Scientist: The target is the NIF system FeS cluster assembly NifU N-terminal domain-containing protein: MPTYSNRPLTNKKTLESTYSPTVLDHMHNPRNWGIIDKSDGYGRIAGPCGDTMEISLNVKANRILMCTFDTDGCGATVSCGSIVTEMAIGKTLSQARCIDQRAILDYCAGLPQVNKHCALLAANTLQKAITNYEQMKSTPWKRLYRTEQ

The starting minibinder is: SRERRAFEKERTRLLVGVETAILAADGHDELRRAYHAFRRRQREYEEEYGNNAPEEAYQQFRREFEAFMRRARELLRRAAQ

In silico complex, binder last:
């Protein structure tokens, strides 16, 4: 007869069999969550799943000094935003251009198939923020006409 | 606004908590349905207004979230008994 005294409602083993320790850490202790007002670069993408991610960055001496994310997405999306911003901080722009979906998935030690789009969203949003920075750097008068952020 | 961004961040954190609770155990069918219904409502709100909801629409959405969270906590409490 099974005992009825056990209630595995908050069974960490189920979560640990679904997500790596790295993913769980970033899901429950996300880094860099927020927006930088008047950032040097900014990107926003609404993914096909309905999750939206924003990434803001500041650059000094061709390196990403600060990088933040904001999202209304699921736990995997929160984790990927936390991870991608940690990966980007301290990198040169050329190095940060190499942070793609695979780089994030490798950092995660994998994600379930259904969550791999979260890594793609994070990578693409970072790339959009870098592109925005490079465009604003080369054409600074466009900041006067910016209507978003 | 800072207030609306703070609400978005707290809302997302709490929804992640509900999501992980649903994943952690079987038997959350009613909560799962309520969770997905709220996520659908959130997506519709954001598609309609983006970051620019009129104050009345924002306050209505906030009340909907709070009602969902009261229900979610109740369902989780019942499952723990």
């Amino acid at each position: 007869m099974p005992t009825y005294s056990n209630r595995p409602l908050t069974n960490k083993k189920t979560l640990e069999s679904t997500y790596s320790p790295t993913v769980l850490d970033h899901m429950h202790n996300p880094r860099n969550w927020g927006i930088i007002d008047k950032s040097d670069g900014y990107g926003r993408i609404a993914g096909p799943c309905g999750d939206t991610m924003e990434i803001s960055l500041n650059v000094k001496a061709n390196r990403i000094l600060m990088c933040t994310f904001d999202t209304d997405g699921c736990g995997a999306t929160v984790s990927c935003g936390s991870i991608v911003t940690e990966m980007a901080i301290g990198k040169t722009l050329s190095q940060a251009r190499c942070i793609d979906q695979r780089a994030i998935l490798d950092y995660c030690a994998g994600l379930p198939q259904v969550n791999k789009h979260c890594a793609l969203l994070a990578a693409n949003t970072l790339q959009k923020a870098i592109t925005n920075y490079e465009q604003m750097k080369s054409t600074p008068w466009k900041r006067l006409y910016r209507t978003e952020q | 606004s800072r207030e609306r961004r703070a609400f978005e961040k707290e809302r997302t954190r709490l929804l992640v908590g509900v999501e992980t609770a649903i994943l952690a155990a079987d038997g959350h069918d009613e909560l799962r349905r309520a969770y997905h219904a709220f996520r659908r409502r959130q997506r519709e709100y954001e598609e309609e207004y983006g970051n620019n909801a009129p104050e009345e629409a924002y306050q209505q959405f906030r009340r909907e979230f709070e009602a969902f969270m009261r229900r979610a906590r109740e369902l989780l409490r019942r499952a723990a008994q």

Colleague: Every structure and every change in binding here is predicted, not measured.

Scientist: Might the R5L, L23Y variant be expected to bind the target more poorly?

Colleague: Yes, far poorer binding is expected, with no reliable pose. In the binder's first helix, Arg5 forms salt bridges with target Glu54 and Asp70, which leucine cannot keep. Tyrosine also adds bulk where Leu23 meets target Leu15. Either could be responsible, and the starting design remains our reference.

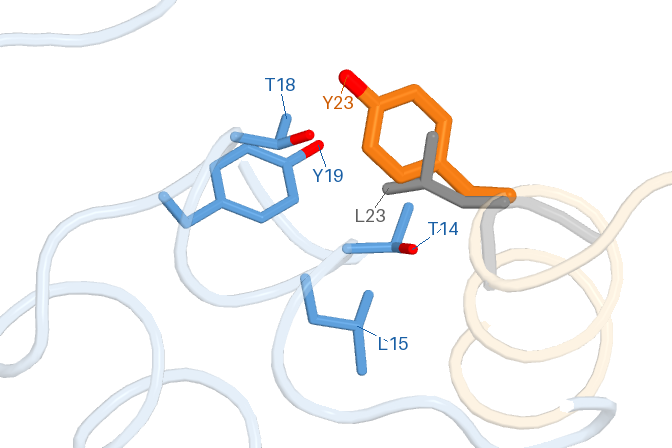
L23Y overlaid on the starting pose near Leu15 and Tyr19, with the old side chain gray, the new one orange and target residues blue. Throughout, dashed lines are the polar contacts of just the one model drawn; some don't hold up in repeat predictions, and the text doesn't count them.

Scientist: So if I introduce R11I and R13N, does predicted binding go down?

Colleague: Yes, it drops sharply, and the placement becomes uncertain. These first-helix arginines only graze the target, Arg11 at Asp72 and Arg13 at Trp33, so the contacts don't explain the loss.

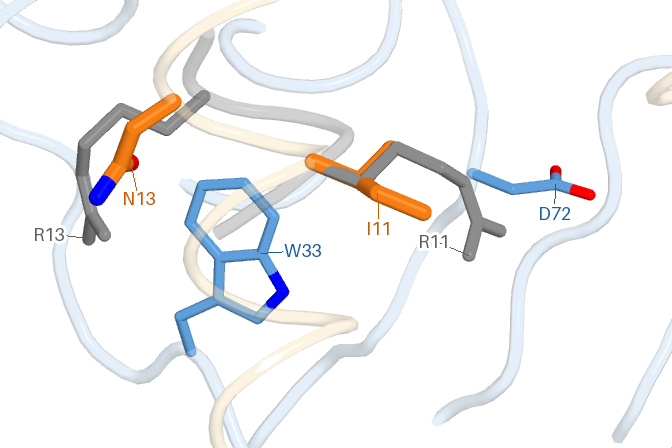
R11I and R13N overlaid on the reference pose, with target Trp33 and Asp72.

Scientist: Do R5P, R13F and L76K confer improved recognition of the target?

Colleague: No, predicted recognition worsens greatly, with no dependable docking. Proline removes Arg5's salt bridges and may distort the helix. Binder Arg13 and third-helix Leu76 scarcely reach the target, though their swaps could contribute too.

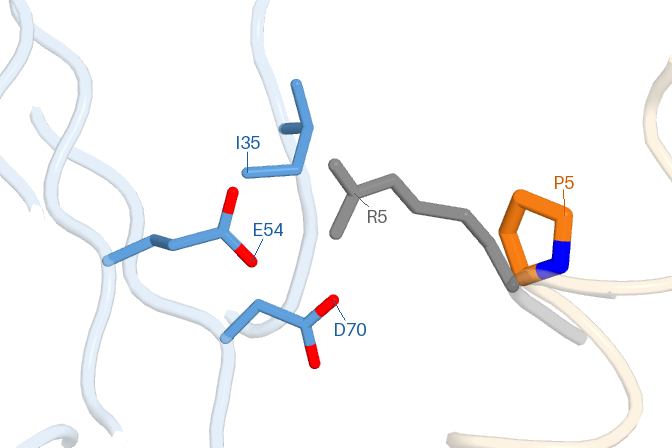
R5P overlaid on the reference pose, with target Ile35, Glu54 and Asp70.

Scientist: Relative to the reference, would R5E, A21G and Q81M be expected to raise or lower binding?

Colleague: Lower it greatly, most likely; no convincing complex emerges. Glu5 would bring negative charge toward target Glu54 and Asp70. Gly21 could also loosen the first helix, while the binder's terminal Gln81 has no steady contact to lose.

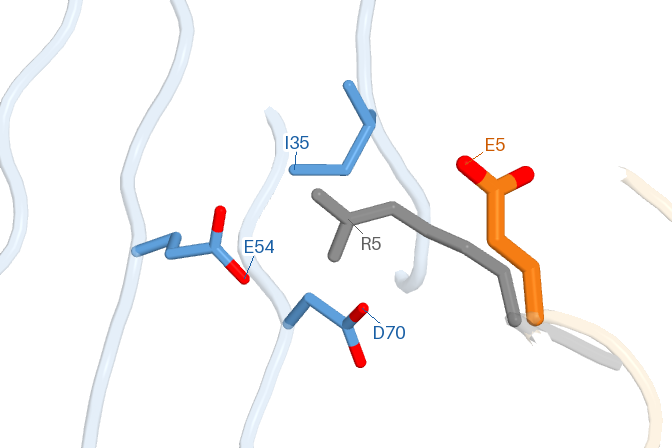
R5E overlaid on the reference pose, with target Ile35, Glu54 and Asp70.

Scientist: Might E19R, L23I and R39K be expected to weaken binding?

Colleague: Yes, much weaker binding is expected, without a trustworthy pose. Binder Glu19 hydrogen-bonds to the backbone of target Gly75, and arginine probably cannot take over that role. The other swaps reshape the packing against target Leu15 and the second helix's salt bridge to target Asp51, so the cause is unresolved.

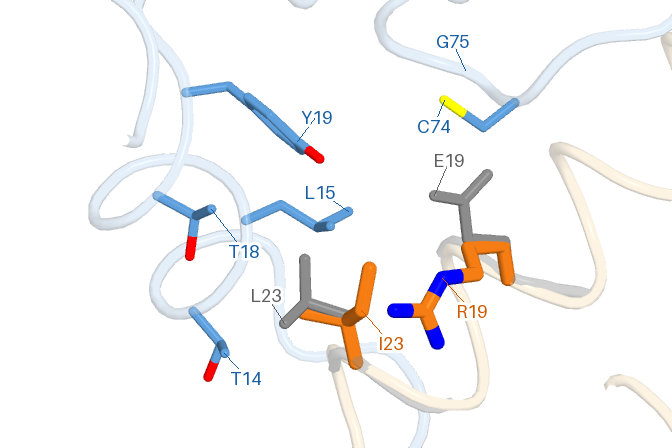
E19R and L23I overlaid on the reference pose, with target Leu15, Cys74 and Gly75.

Scientist: If I introduce A21T, R39H and Q81M, does predicted binding go down?

Colleague: Yes, steeply, and the binder finds no clear position. Histidine is shorter than Arg39 and mostly neutral, so it is a poor partner for target Asp51. That is a plausible cause, since binder Ala21 only brushes target Leu9 and Gln81 makes no lasting contact.

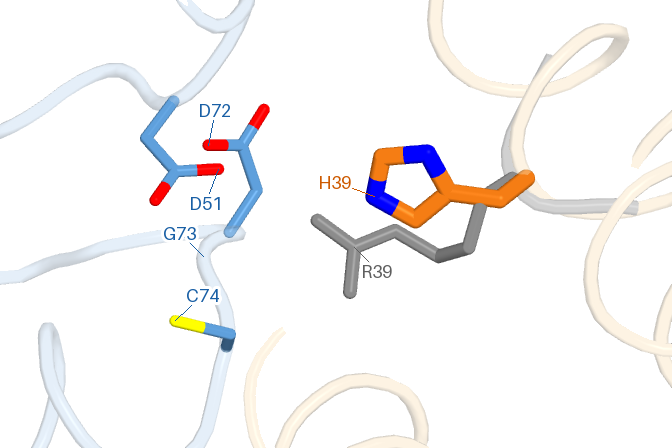
R39H overlaid on the reference pose, with target Asp51 and Asp72.

Scientist: Do T12Q, L23Q and A24M improve recognition?

Colleague: No, recognition is predicted to be far worse, with the pose in doubt. Binder Thr12 nestles against target Trp33 and Asp72 and hydrogen-bonds to the Thr71 backbone. Glutamine may be too long there. The accompanying swaps also alter contacts with target Leu15 and Thr10.

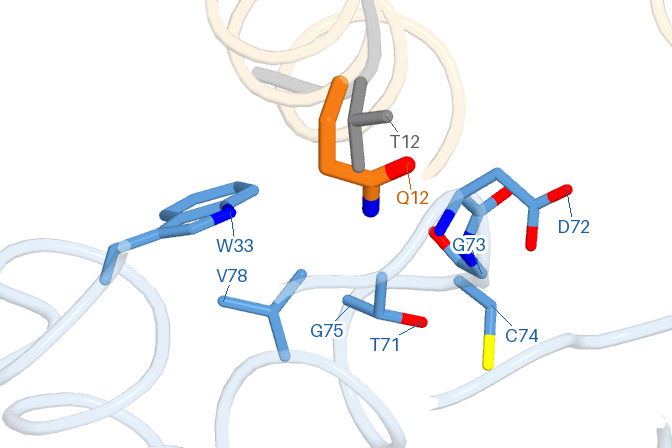
T12Q overlaid on the reference pose, with target Trp33, Thr71 and Asp72.

Scientist: Would K9M, T12Q and R43M be expected to raise or lower binding?

Colleague: Lower it substantially, most likely, again without a credible pose. Binder Lys9 lies against target Trp33, while Arg43 just skims target Cys49 and Gly50. T12Q recurs from the previous round, which strengthens the suspicion against it without isolating it.

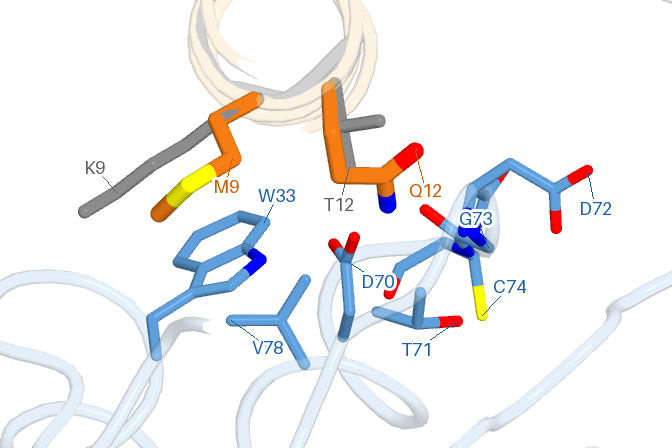
K9M and T12Q overlaid on the reference pose, with target Trp33, Thr71 and Asp72.

Scientist: Might the K9M, L23M, A80G variant be expected to bind more poorly?

Colleague: No, it should bind better, and it becomes the reference. Met23 keeps leucine's contact with target Leu15 and also reaches Thr18 and Tyr19, perhaps because its flexible, nonpolar chain can follow that surface. Met9 still rests on target Trp33, and third-helix Gly80 has no steady contact. Binder Glu8 also ends up clear of the like-charged target Glu54 and Asp72. No single swap can take the credit.

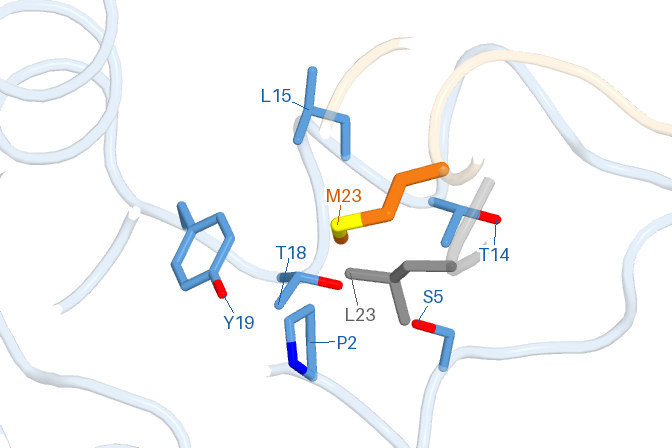
L23M with target Leu15, Thr18 and Tyr19.

Scientist: So if I add E8T and Y35M, does predicted binding go down?

Colleague: Yes, it drops. Thr8 removes the remaining repulsion between Glu8 and target Asp70, but makes only glancing contact with Asp70, Thr71 and Asp72. Binder Glu46 even gains a salt bridge to target Arg44, so the contacts don't account for the decline. Second-helix Tyr35 has no steady target contact, but might support the binder's fold.

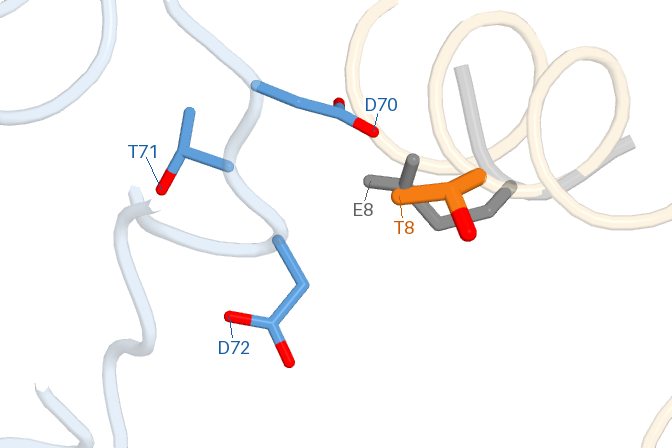
E8T with target Asp70, Thr71 and Asp72.

Scientist: Do T12S, A25W and E46F confer improved recognition?

Colleague: No, modelled recognition is far worse, and no pose is reliable. Serine keeps Thr12's hydroxyl but lacks its methyl group, which may matter for packing. Large aromatics also replace the binder's loop Ala25, near target Asn11, and second-helix Glu46, near target Asp72, and could crowd those spots.

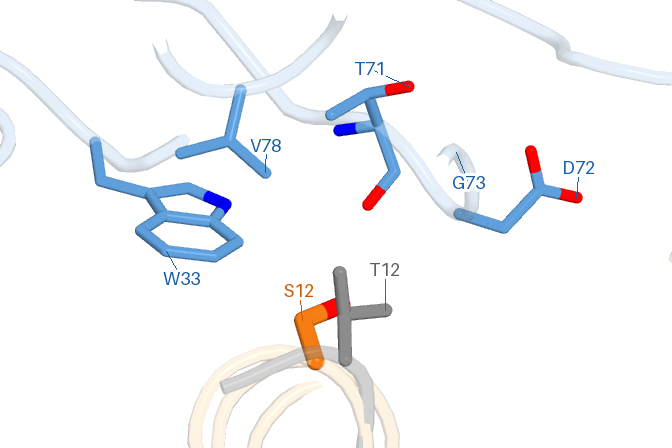
T12S overlaid on the reference pose, with target Trp33, Thr71 and Asp72.

Scientist: Relative to the reference, would E8H and E46Q be expected to raise or lower binding?

Colleague: Raise it, most likely, so both carry forward into a new reference. The two glutamates sit beside like charges, target Asp70 and Asp72 respectively. His8 instead hydrogen-bonds to Asp70 and packs against Thr71 and Asp72, while neutral Gln46 only brushes target Arg44 and Asp72. Binder Met9 also gains contact with target Gly34, Thr12 with Thr71, and Asn51 hydrogen-bonds to target Glu54. Trading repulsion for a hydrogen bond probably helps, though the swaps' shares can't be separated.

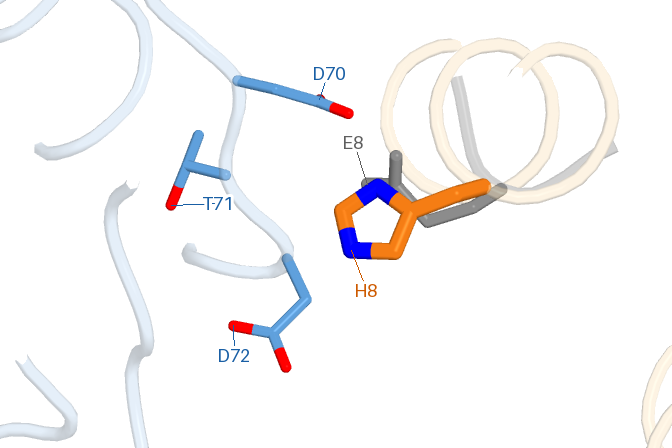
E8H with target Asp70, Thr71 and Asp72.

Scientist: Might R5S, E19Q and A25K be expected to weaken binding?

Colleague: Yes, far weaker binding is expected, with no settled placement. Serine cannot replace Arg5's salt bridges. Gln19 removes the charge beside target Cys74 and Gly75, possibly weakening the backbone hydrogen bond, while Lys25 changes a peripheral loop position.

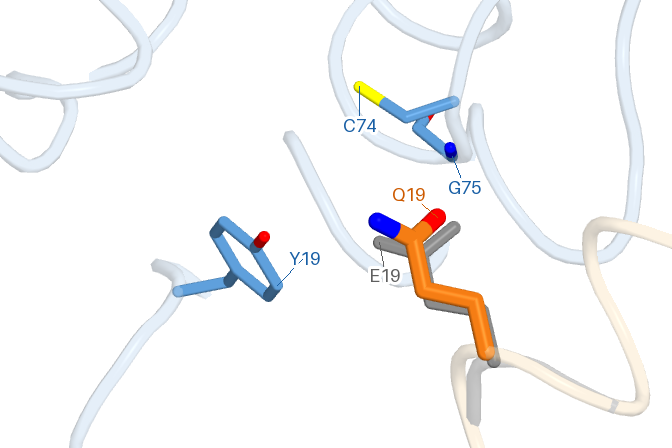
E19Q overlaid on the reference pose, with target Tyr19, Cys74 and Gly75.

Scientist: If I introduce T12W and R39K, does predicted binding go down?

Colleague: Yes, it falls heavily, and the docking is uncertain. Tryptophan is probably too large for Thr12's niche among target Trp33, Thr71 and Asp72. Lys39 keeps the positive charge but may pair differently with target Asp51.

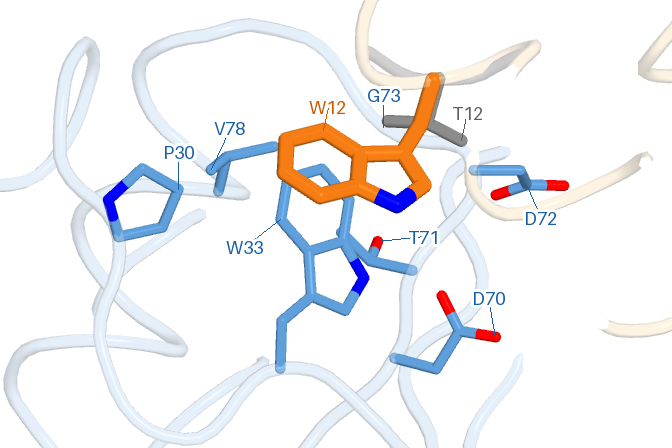
T12W overlaid on the reference pose, with target Trp33, Thr71 and Asp72.

Scientist: Do M23Q and G50W improve recognition?

Colleague: No, predicted recognition is about the same, so the reference stays. Gln23 gives up packing against target Leu15 and Thr18, but still touches Tyr19 and now hydrogen-bonds to it. In the binder's loop, Trp50 lies against target Arg44, Thr52 and Glu54, while neighbouring Asn51 loses its hydrogen bond. Gains and losses may cancel.

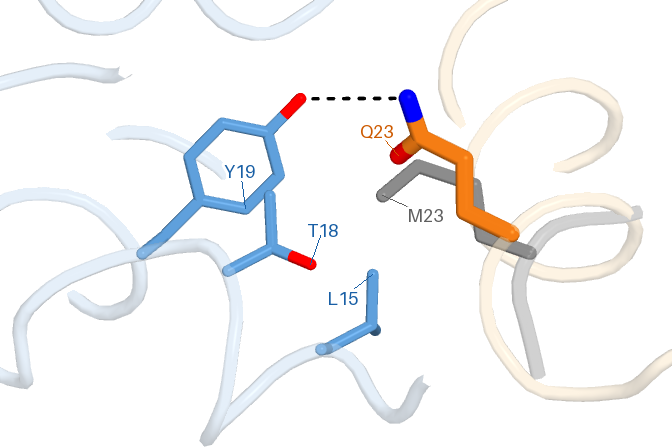
M23Q with target Leu15, Thr18 and Tyr19.

Scientist: Would R13F and V16N be expected to raise or lower binding?

Colleague: Lower it greatly, most likely, leaving no dependable pose. First-helix Val16 sits against target Gly75, and asparagine may bring an unsatisfied polar group into that close contact. Arg13 hardly meets target Trp33, yet every variant replacing it has fared badly, so R13F is suspect too.

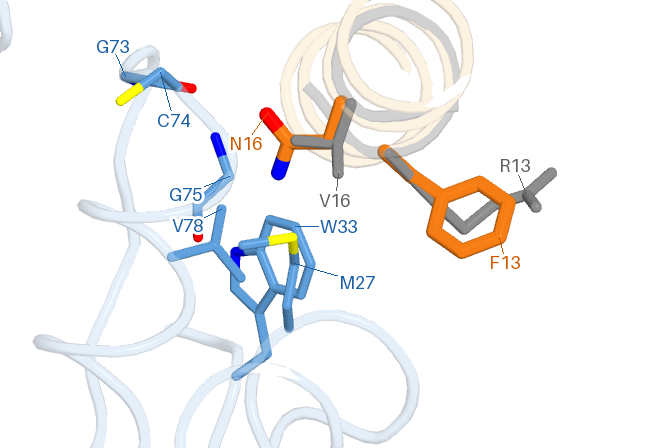
R13F and V16N overlaid on the reference pose, with target Trp33 and Gly75.

Scientist: Might the M9V, Q42R variant be expected to bind more poorly?

Colleague: Yes, much poorer binding is expected. The shorter Val9 keeps contact with target Trp33 but loses Gly34. Second-helix Arg42 preserves glutamine's hydrogen bond to the target Asp72 backbone and adds packing there. Elsewhere, binder Arg5 loses its salt bridges and Thr12 its packing on target Thr71, suggesting that the first helix sits less well.

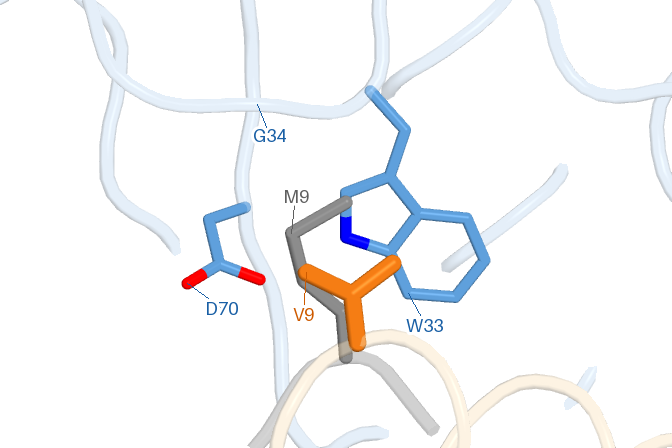
M9V with target Trp33, Gly34 and Asp70.

Scientist: So if I introduce R11Q and T20Q, does predicted binding go down?

Colleague: Yes, it drops. Binder position 11 has no steady contact either way. First-helix Gln20 stays against target Leu15 and hydrogen-bonds to His28, where threonine simply packs. However, binder Arg39 trades its Asp51 salt bridge for backbone hydrogen bonds to target Asp72 and Gly73, and Gln42 loses its own bond. That rearrangement may cost more than it gains.

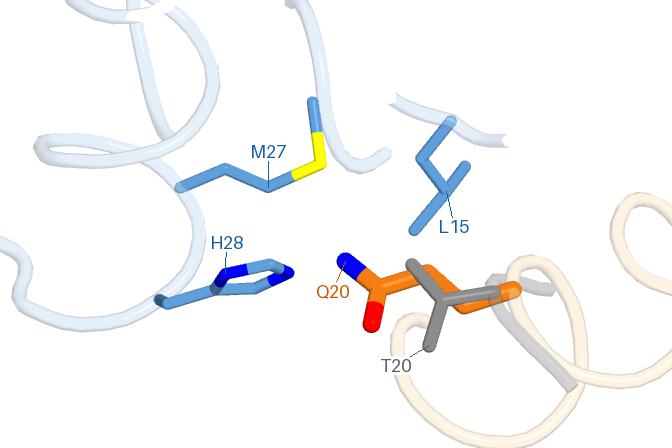
T20Q with target Leu15, Met27 and His28.

Scientist: Do R5I and T12V confer improved recognition?

Colleague: No, recognition is predicted to be far worse, with no trustworthy pose. Isoleucine removes Arg5's charge, and valine matches Thr12's shape but lacks a hydroxyl to bond with the target Thr71 backbone. Either loss could matter.

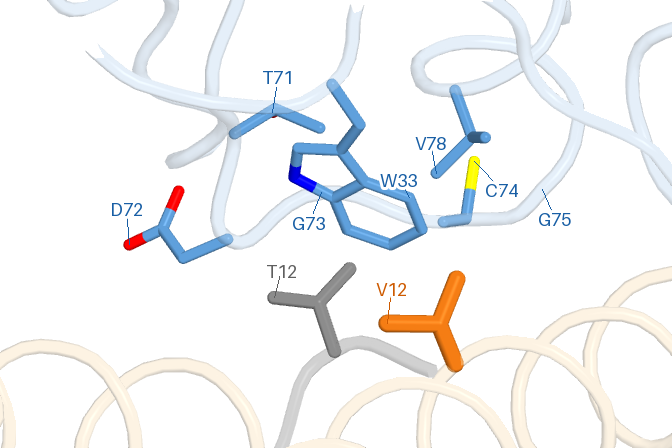
T12V with target Trp33, Thr71 and Asp72.

Scientist: Which design comes out best overall?

Colleague: The one carrying E8H, K9M, L23M, E46Q and A80G. It has a confidently modelled interface and is predicted to bind far better than the start. Its sequence is: SRERRAFHMERTRLLVGVETAIMAADGHDELRRAYHAFRRRQREYQEEYGNNAPEEAYQQFRREFEAFMRRARELLRRAGQ

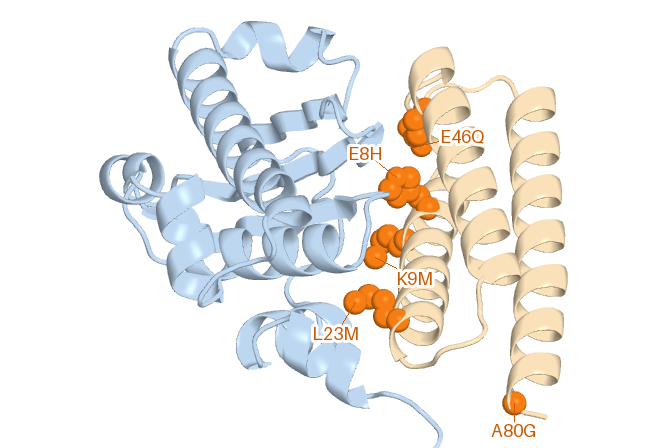
The final complex, with the target pale blue, the binder pale orange and side chains that differ from the start as orange spheres.

Scientist: What does this target want from a binder?

Colleague: The predictions favor a first helix that complements the target's acidic patch. That means Arg5 pairing with Glu54 and Asp70, His8 bonding to Asp70, and small, hydroxyl-bearing Thr12 tucked against Trp33, Thr71 and Asp72. Along the same helix, they favor flexible, nonpolar Met9 on target Trp33 and Gly34, compact Val16 and acidic Glu19 at Gly75, and Thr20 against Leu15 and His28. Met23 suits the target's Leu15, Thr18 and Tyr19 surface, though glutamine holds up there when paired with Trp50.

On the second helix, they favor Arg39 facing target Asp51, Gln42 bonding to the Asp72 backbone and a neutral Gln46. They argue against acidic side chains facing target Asp70 and Asp72, and against replacing binder Arg5, Thr12, Arg13, Glu19 or Arg39. Because the swaps always come in groups, these preferences are inferences, and an added contact is no guarantee of better predicted binding when it comes at the expense of existing ones.